A binder for this site faces a problem of mixed chemistry. Its target, a PqqD family protein from Bacillota, presents acidic side chains on helices, a hydrophobic patch, and a strand whose backbone offers hydrogen bonds. How can one surface suit them all?

Target sequence: MYKLNSNFKVDYVGSQIYLRSNSSINGQAVLLNESSQLIVKLLEIGADINQLAQALAKEYALELQDAKSDILDFVQELMEAGLVEALD

The starting binder is a 121-residue nanobody: QVQLQESGGGLVQAGGSLRLSCAASGRTFIPSAMGWYRQAPGKERELVATISRSDLIIYADSVRGRFTIARDNAKNTVYLQMNSLNPEDTAVYYCNAKDRDDETGIITAYWGQGTQVTVSS

Folding the sequences together gives this model.
């Protein structure tokens, strides 16, 4: 189970989605493309790797194994940036 | 091992453009994630952009609307198109690639040597 770090908020400016730190302005804001926004919206609630992979595969007509590989890498990137944390 | 070679840096006037390239070699497969980071003198290395094999993309807000990341999986190459450059973009830009071992789940990060980008006012 993975979830967006509570120190960050999802901000909407027009059709664009940003992840922004709740604390001080520290340069933690990032901009997501459309496919990444889909995944981060699920992470706001909390999701496991299979749930994220299924959502990506369905939306973009990917083989589930390829989607799972990409999700693992993407979640790892978000964790290294401190944007996502593992639960359990 | 994966080796990364950056190119395309240099000196440019404010408002100008540069395109960075980074080719990954040393294996016959496509790296799982690639990206660009930058480090200005006296500052910590910071994210610029990352891209997965299926175009899950993150940009730092500081490059919003000015930089575009893309990858060519057939060439194992990642690109960064940098438009509307300003002096604050001056930094060494580092290519990054990540390789996940499917059997163990271990992720190894590889870094390039860096390429200097200098934006004069």
């Amino acid at each position: 189970m993975y979830k967006l770090n509570s120190n960050f908020k999802v901000d909407y400016v027009g059709s664009q989605i940003y992840l922004r730190s709740n604390s001080s302005i520290n340069g933690q804001a990032v901009l997501l493309n459309e496919s990444s926004q889909l995944i981060v919206k699920l992470l706001e609630i909390g999701a496991d790797i299979n749930q994220l992979a299924q959502a990506l595969a369905k939306e973009y007509a990917l083989e589930l194994q390829d989607a799972k590989s990409d999700i693992l890498d993407f979640v790892q990137e978000l964790m290294e940036a401190g944007l996502v944390e593992a639960l359990d | 091992q994966v080796q990364l070679q950056e190119s395309g840096g240099g000196l440019v006037q404010a408002g100008g453009s540069l395109r960075l390239s980074c080719a990954a070699s040393g294996r016959t497969f496509i790296p799982s994630a690639m990206g660009w980071y930058r480090q200005a003198p006296g500052k910590e290395r910071e994210l610029v952009a990352t891209i997965s094999r299926s175009d899950l993309i993150i940009y730092a807000d500081s490059v919003r609307g000015r930089f575009t990341i893309a990858r060519d999986n057939a060439k194992n190459t990642v690109y960064l198109q940098m438009n509307s450059l300003n002096p604050e973009d001056t930094a060494v830009y580092y290519c990054n690639a990540k390789d996940r071992d499917d059997e163990t789940g271990i992720i190894t990060a590889y870094w390039g040597q860096g390429t200097q980008v200098t934006v004069s006012s």

Residues are numbered sequentially along each chain, without an antibody numbering scheme. All structures and outcomes here are model predictions, not experimental measurements. Every mutation is in the binder, and each mutant is made from and compared with the working design, the best so far.

## Mutant 1

Problem: What follows from combining p.Ala33Leu in CDR1 with p.Tyr59Pro in CDR2?

Solution: The mutant underperforms in silico and cannot be placed confidently on the target. Binder Ala33 only grazes target Glu77, while Tyr59 packs against target Leu31 and pairs with its backbone. Proline lacks an amide hydrogen and could disrupt that pairing, but the larger leucine may also contribute.

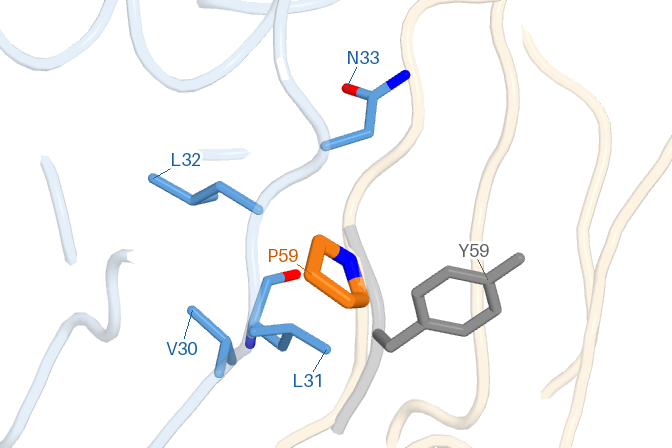
p.Tyr59Pro, overlaid on the earlier pose beside target Val30 to Asn33, with the old side chain gray, the new orange and target residues blue. Only one of the repeated predictions is pictured each time, with dashes for its possible hydrogen bonds; the discussion ignores those that don't recur across predictions.

## Mutant 2

Problem: How does the binder take p.Tyr59Arg in CDR2 with p.Arg100Lys in CDR3?

Solution: Predicted binding diminishes, and the pose becomes uncertain. Arginine puts charge where tyrosine meets target Leu31. Binder Arg100 contacts target Ser69 and Leu72 and forms a salt bridge with Asp73; lysine keeps the charge but offers fewer hydrogen-bond donors. Either mutation could be responsible.

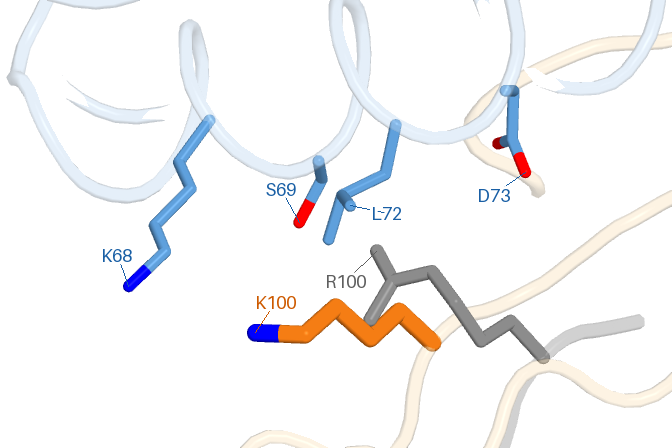
p.Arg100Lys near target Ser69, Leu72 and Asp73.

## Mutant 3

Problem: Threonine shares isoleucine's branched shape, so what does p.Ile58Thr in CDR2 do?

Solution: It underperforms in silico, with no reliable pose. Binder Ile58 rests on target Val30, Phe74 and Leu78. Threonine is smaller and brings a hydroxyl to this oily patch, suggesting that branching cannot replace hydrophobic bulk.

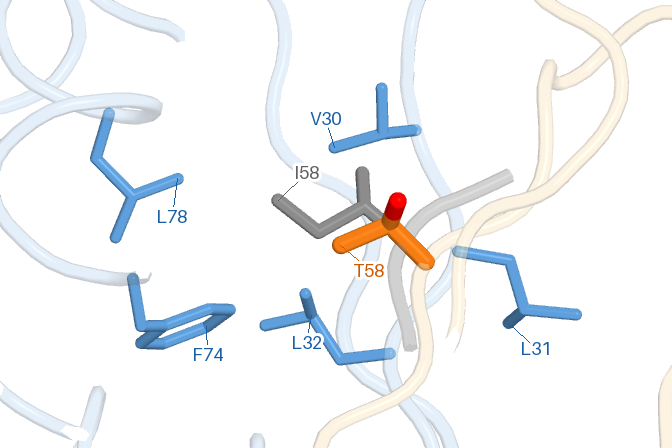
p.Ile58Thr among target Val30, Phe74 and Leu78.

## Mutant 4

Problem: What comes of adding a hydroxyl to CDR3 through p.Ala109Ser?

Solution: Predicted binding is essentially unchanged. Neither residue touches the target consistently, so the hydroxyl probably has little to offer. The starting sequence remains the working design.

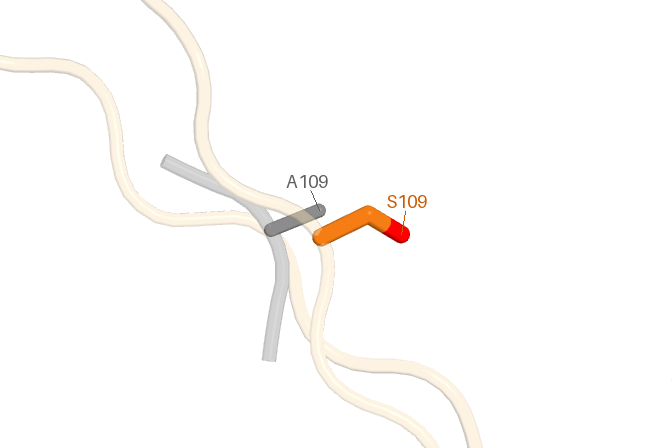
p.Ala109Ser, with no target residue close enough to draw.

## Mutant 5

Problem: What happens when p.Ile57Thr in CDR2 accompanies p.Arg100Lys?

Solution: The pair is predicted to diminish binding and leaves the pose in doubt. Binder Ile57 packs on target Asn33, and its backbone hydrogen-bonds to Asn33 and Ser36. Threonine could disturb that seating, but lysine also alters the partner of target Asp73, so the cause is unresolved.

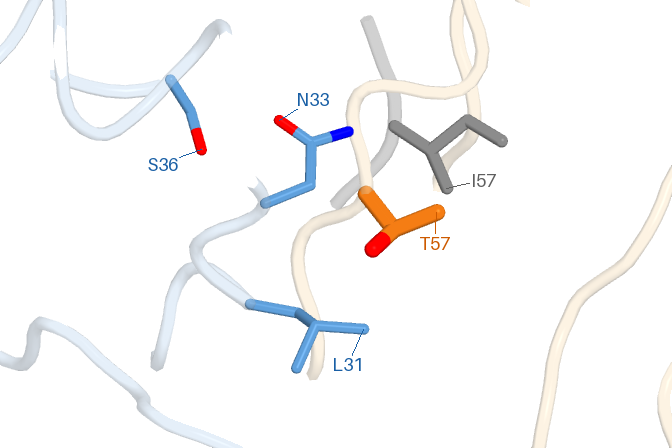
p.Ile57Thr near target Leu31, Asn33 and Ser36.

## Mutant 6

Problem: How does CDR2 respond to p.Ser54Asp with p.Ile58Gly?

Solution: This mutant underperforms by a wide margin in silico and has no credible pose. Binder Ser54 hydrogen-bonds to target Asp70, which another aspartate would probably repel. Glycine removes the side chain covering target Val30, Phe74 and Leu78. Their shares of the loss cannot be separated.

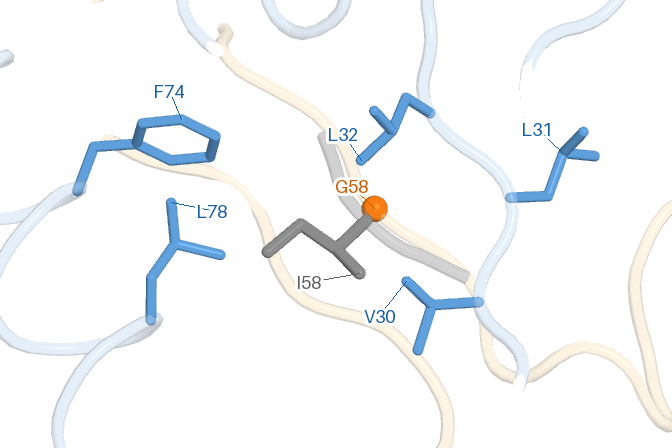
p.Ile58Gly, overlaid on the earlier pose near target Val30, Phe74 and Leu78.

## Mutant 7

Problem: What results from enlarging neighbouring CDR2 residues with p.Ser54His and p.Asp55Glu?

Solution: The pair is predicted to boost binding and becomes the working design. Binder His54 keeps serine's hydrogen bonds to target Asp70 and adds packing against Leu62, Asp66 and Asp70. Binder Glu55 retains the backbone bonds to target Asn33 and Ser35, while binder Ser32 loses its hydrogen bond to target Asp73. The added packing is a plausible cause, though this mutant cannot isolate it.

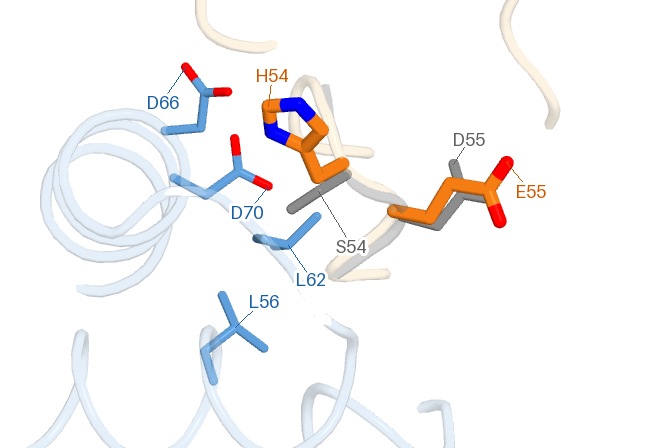
p.Ser54His and p.Asp55Glu, with target Leu56, Leu62, Asp66 and Asp70.

## Mutant 8

Problem: Where do p.Ile57Leu and p.Tyr59Ala, both in CDR2, leave the binder?

Solution: They leave it underperforming in silico. Binder Ala59 still pairs with the backbone of target Leu31, but Leu57 loses the backbone pairing with target Asn33 while keeping its other contacts. Binder Ser32 regains its bond to target Asp73, yet Ile58 loses target Leu32, and Lys98 loses its Glu77 packing and Glu80 salt bridge. Together the mutations may shift how the binder sits.

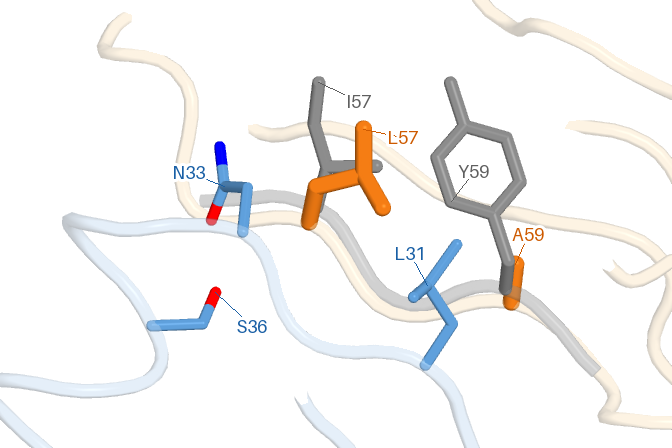
p.Ile57Leu and p.Tyr59Ala beside target Leu31, Asn33 and Ser36.

## Mutant 9

Problem: What is the effect of trimming a CDR2 side chain with p.Ile57Ala alone?

Solution: Binding is predicted to diminish. Alanine preserves the contacts with target Asn33 and Ser36, but target Asp70 loses a hydrogen bond from binder His54 and packing from binder Leu56. Isoleucine may therefore help position its neighbours.

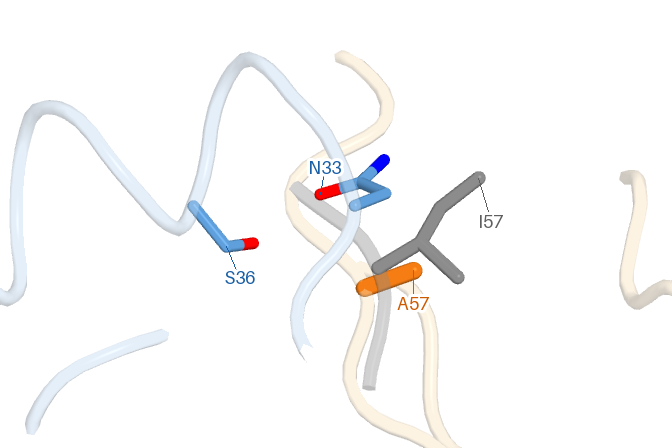
p.Ile57Ala beside target Asn33 and Ser36.

## Mutant 10

Problem: How does p.Ile58Glu in CDR2 fare alongside p.Arg100Lys?

Solution: Predicted binding diminishes sharply, and no dependable pose emerges. Binder Ile58 now packs on target Val30, Leu32 and Phe74, where burying a carboxylate should be costly. That fits the threonine and glycine mutants, although replacing Arg100, the partner of target Ser69, Leu72 and Asp73, may add to the loss.

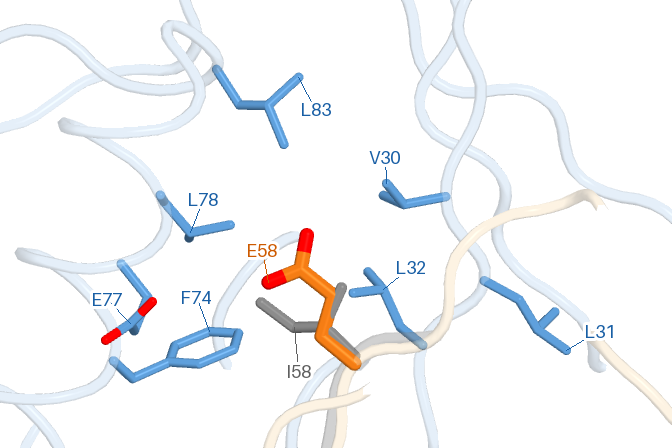
p.Ile58Glu, overlaid on the earlier pose near target Val30, Leu32, Phe74 and Glu77.

## Mutant 11

Problem: What does a small polar side chain do in CDR2, as in p.Ile57Ser?

Solution: In silico, serine underperforms isoleucine. It adds a side-chain hydrogen bond to target Asn33 but loses the backbone pairing with it. As with alanine, binder His54 and Leu56 give up contacts with target Asp70. Across the mutants at 57, the likely need is isoleucine's particular combination of bulk and strand-favoring branching.

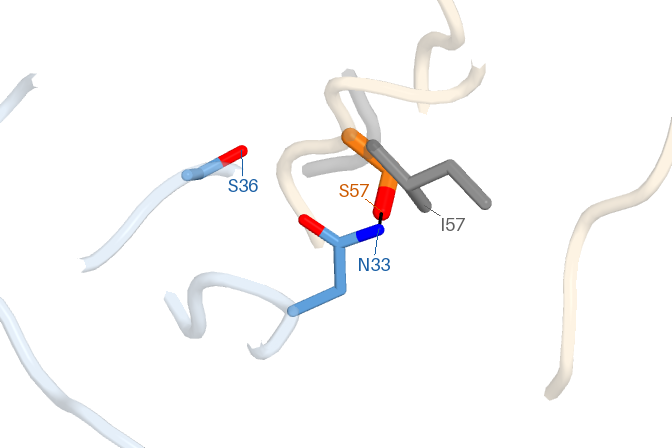
p.Ile57Ser next to target Asn33 and Ser36.

## Mutant 12

Problem: What follows when p.Lys98Glu reverses a charge in CDR3?

Solution: The reversal is predicted to diminish binding. Binder Lys98 forms salt bridges with target Glu77 and Glu80, whereas glutamate sets a like charge beside them. Repulsion probably replaces attraction, and new packing of binder Ser52 on target Asp70 does not compensate.

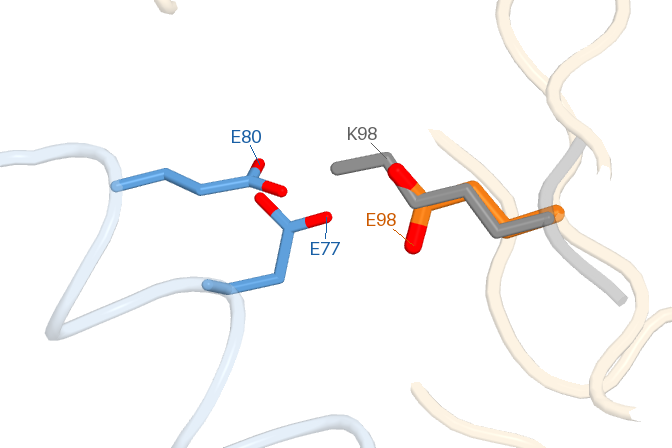
p.Lys98Glu near target Glu77 and Glu80.

## Mutant 13

Problem: How does swapping a hydroxyl for an amide in CDR1, p.Ser32Asn, play out?

Solution: The mutant performs about level in silico and is not carried forward. Asparagine keeps the packing on target Asp73 and gains a hydrogen bond to target Ser69, but binder Arg53 loses its own bond to Ser69. The exchange may simply cancel out.

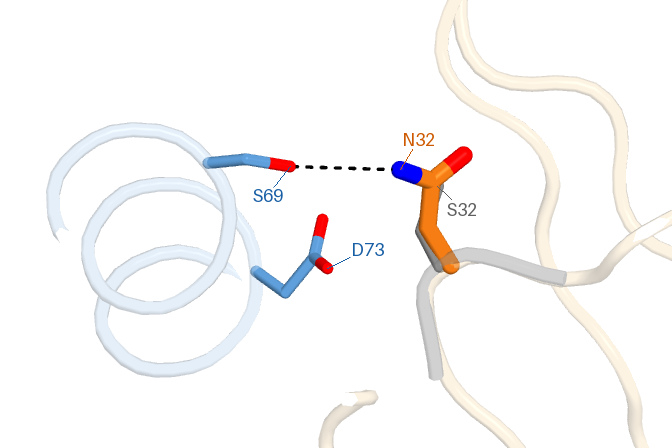
p.Ser32Asn near target Ser69 and Asp73.

## Mutant 14

Problem: What happens when p.Pro31Leu removes a ring constraint from CDR1?

Solution: The mutant outperforms in silico and takes over as the working design. Neither residue makes lasting contact with the target. Elsewhere, binder Arg53 gains a salt bridge with target Asp73 and drops its bond to Ser69, while binder His54 loses its side-chain bond to target Asp70. A freer loop may let these residues resettle, but the contacts do not clearly explain the gain.

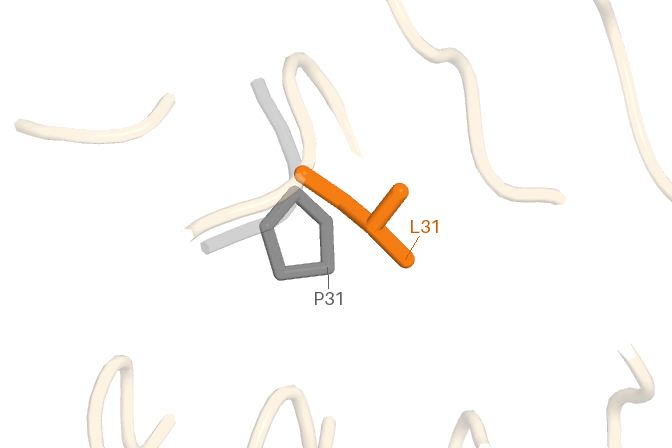
p.Pro31Leu, with no target residue near enough to show.

## Mutant 15

Problem: What comes of removing acidic groups through p.Glu55Gly in CDR2 and p.Asp99Asn in CDR3?

Solution: Modelled binding diminishes. Binder Gly55 keeps the backbone bonds to target Asn33 and Ser35, and position 99 has no persistent target contact either way. The contacts leave this unexplained; extra flexibility from glycine is one possibility.

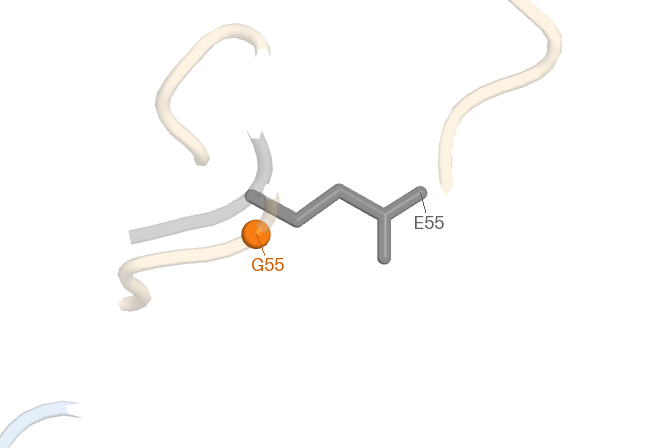
p.Glu55Gly, with no target residue within drawing range.

## Mutant 16

Problem: What does p.His54Ser, a return to the original CDR2 residue, do now?

Solution: The reversion underperforms in silico. Serine restores a side-chain hydrogen bond to target Asp70 but forfeits the packing on Leu62, Asp66 and Asp70. With binder Glu55 unchanged, this isolates histidine's contribution and suggests that its ring's coverage matters more than that bond.

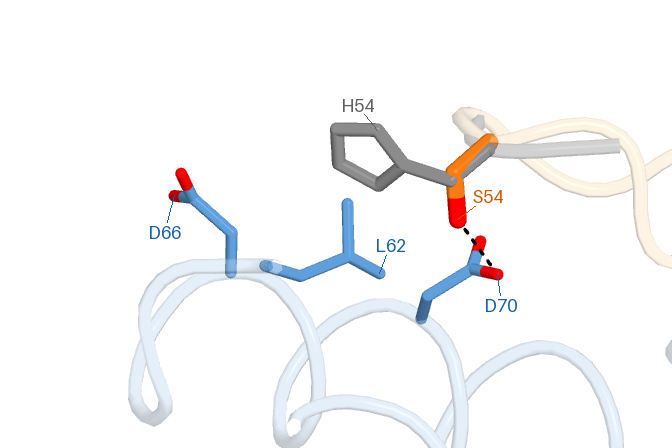
p.His54Ser near target Leu62, Asp66 and Asp70.

## Mutant 17

Problem: What results from putting a polar ring into CDR3 with p.Ile107His?

Solution: Histidine is predicted to boost binding and joins the working design. It keeps isoleucine's packing on target Gln76 and adds a hydrogen bond to target Asp73, against which binder Ser32 now packs. Binder Arg100 loses its salt bridge with Asp73 and its bond to the backbone of target Leu72. A side chain that both packs and hydrogen-bonds seems to suit this polar spot.

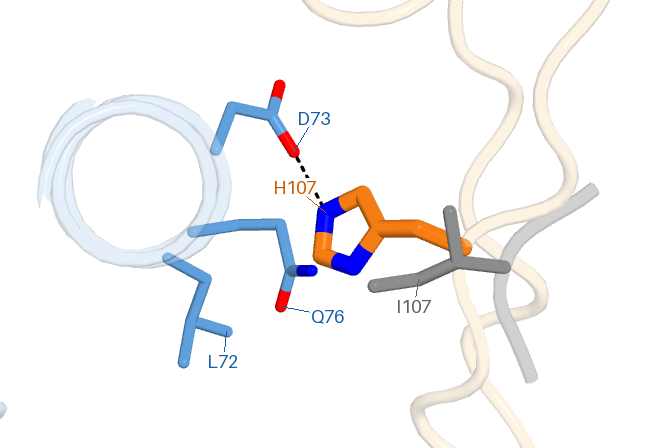
p.Ile107His near target Leu72, Asp73 and Gln76.

## What the predictions favor

The best design overall is mutant 17, carrying p.Pro31Leu, p.Ser54His, p.Asp55Glu and p.Ile107His. It far outperforms the start in silico, and its interface is predicted with confidence.

Final sequence: QVQLQESGGGLVQAGGSLRLSCAASGRTFILSAMGWYRQAPGKERELVATISRHELIIYADSVRGRFTIARDNAKNTVYLQMNSLNPEDTAVYYCNAKDRDDETGIHTAYWGQGTQVTVSS

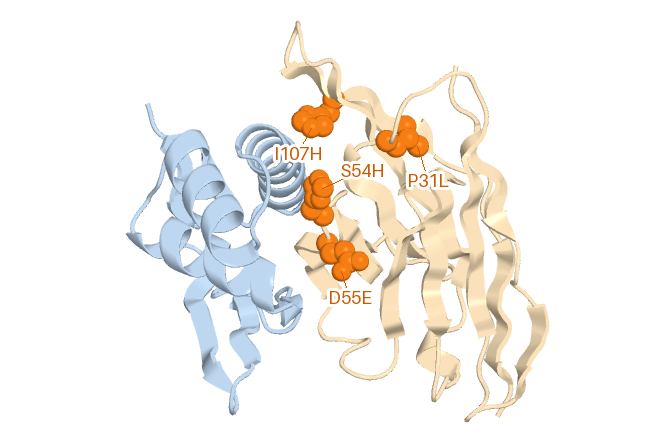
The final complex, with the target pale blue, the binder pale orange and side chains that differ from the start as orange spheres.

The predictions favor an interface centred on CDR2. Binder Leu56 and Ile58 supply hydrophobic bulk around target Phe74, with Ile58 also covering Val30, Leu32 and Leu78. The backbones of binder Ile57, Tyr59 and framework Asp61 pair with target Asn33, Leu31 and Ala29, and isoleucine is preferred at 57.

The acidic helical surface favors positive charges and hydrogen-bond donors that can also pack: binder Lys98 at target Glu77 and Glu80, Arg53 and His107 at Asp73, and His54 across Leu62, Asp66 and Asp70. Binder Leu31 appears to help indirectly. Keeping Tyr59 and Arg100 is prudent, although neither is tested alone.

The changes to avoid, by these predictions, are small or polar residues at binder positions 57 and 58, an acid at 98, and the loss of the ring at 54.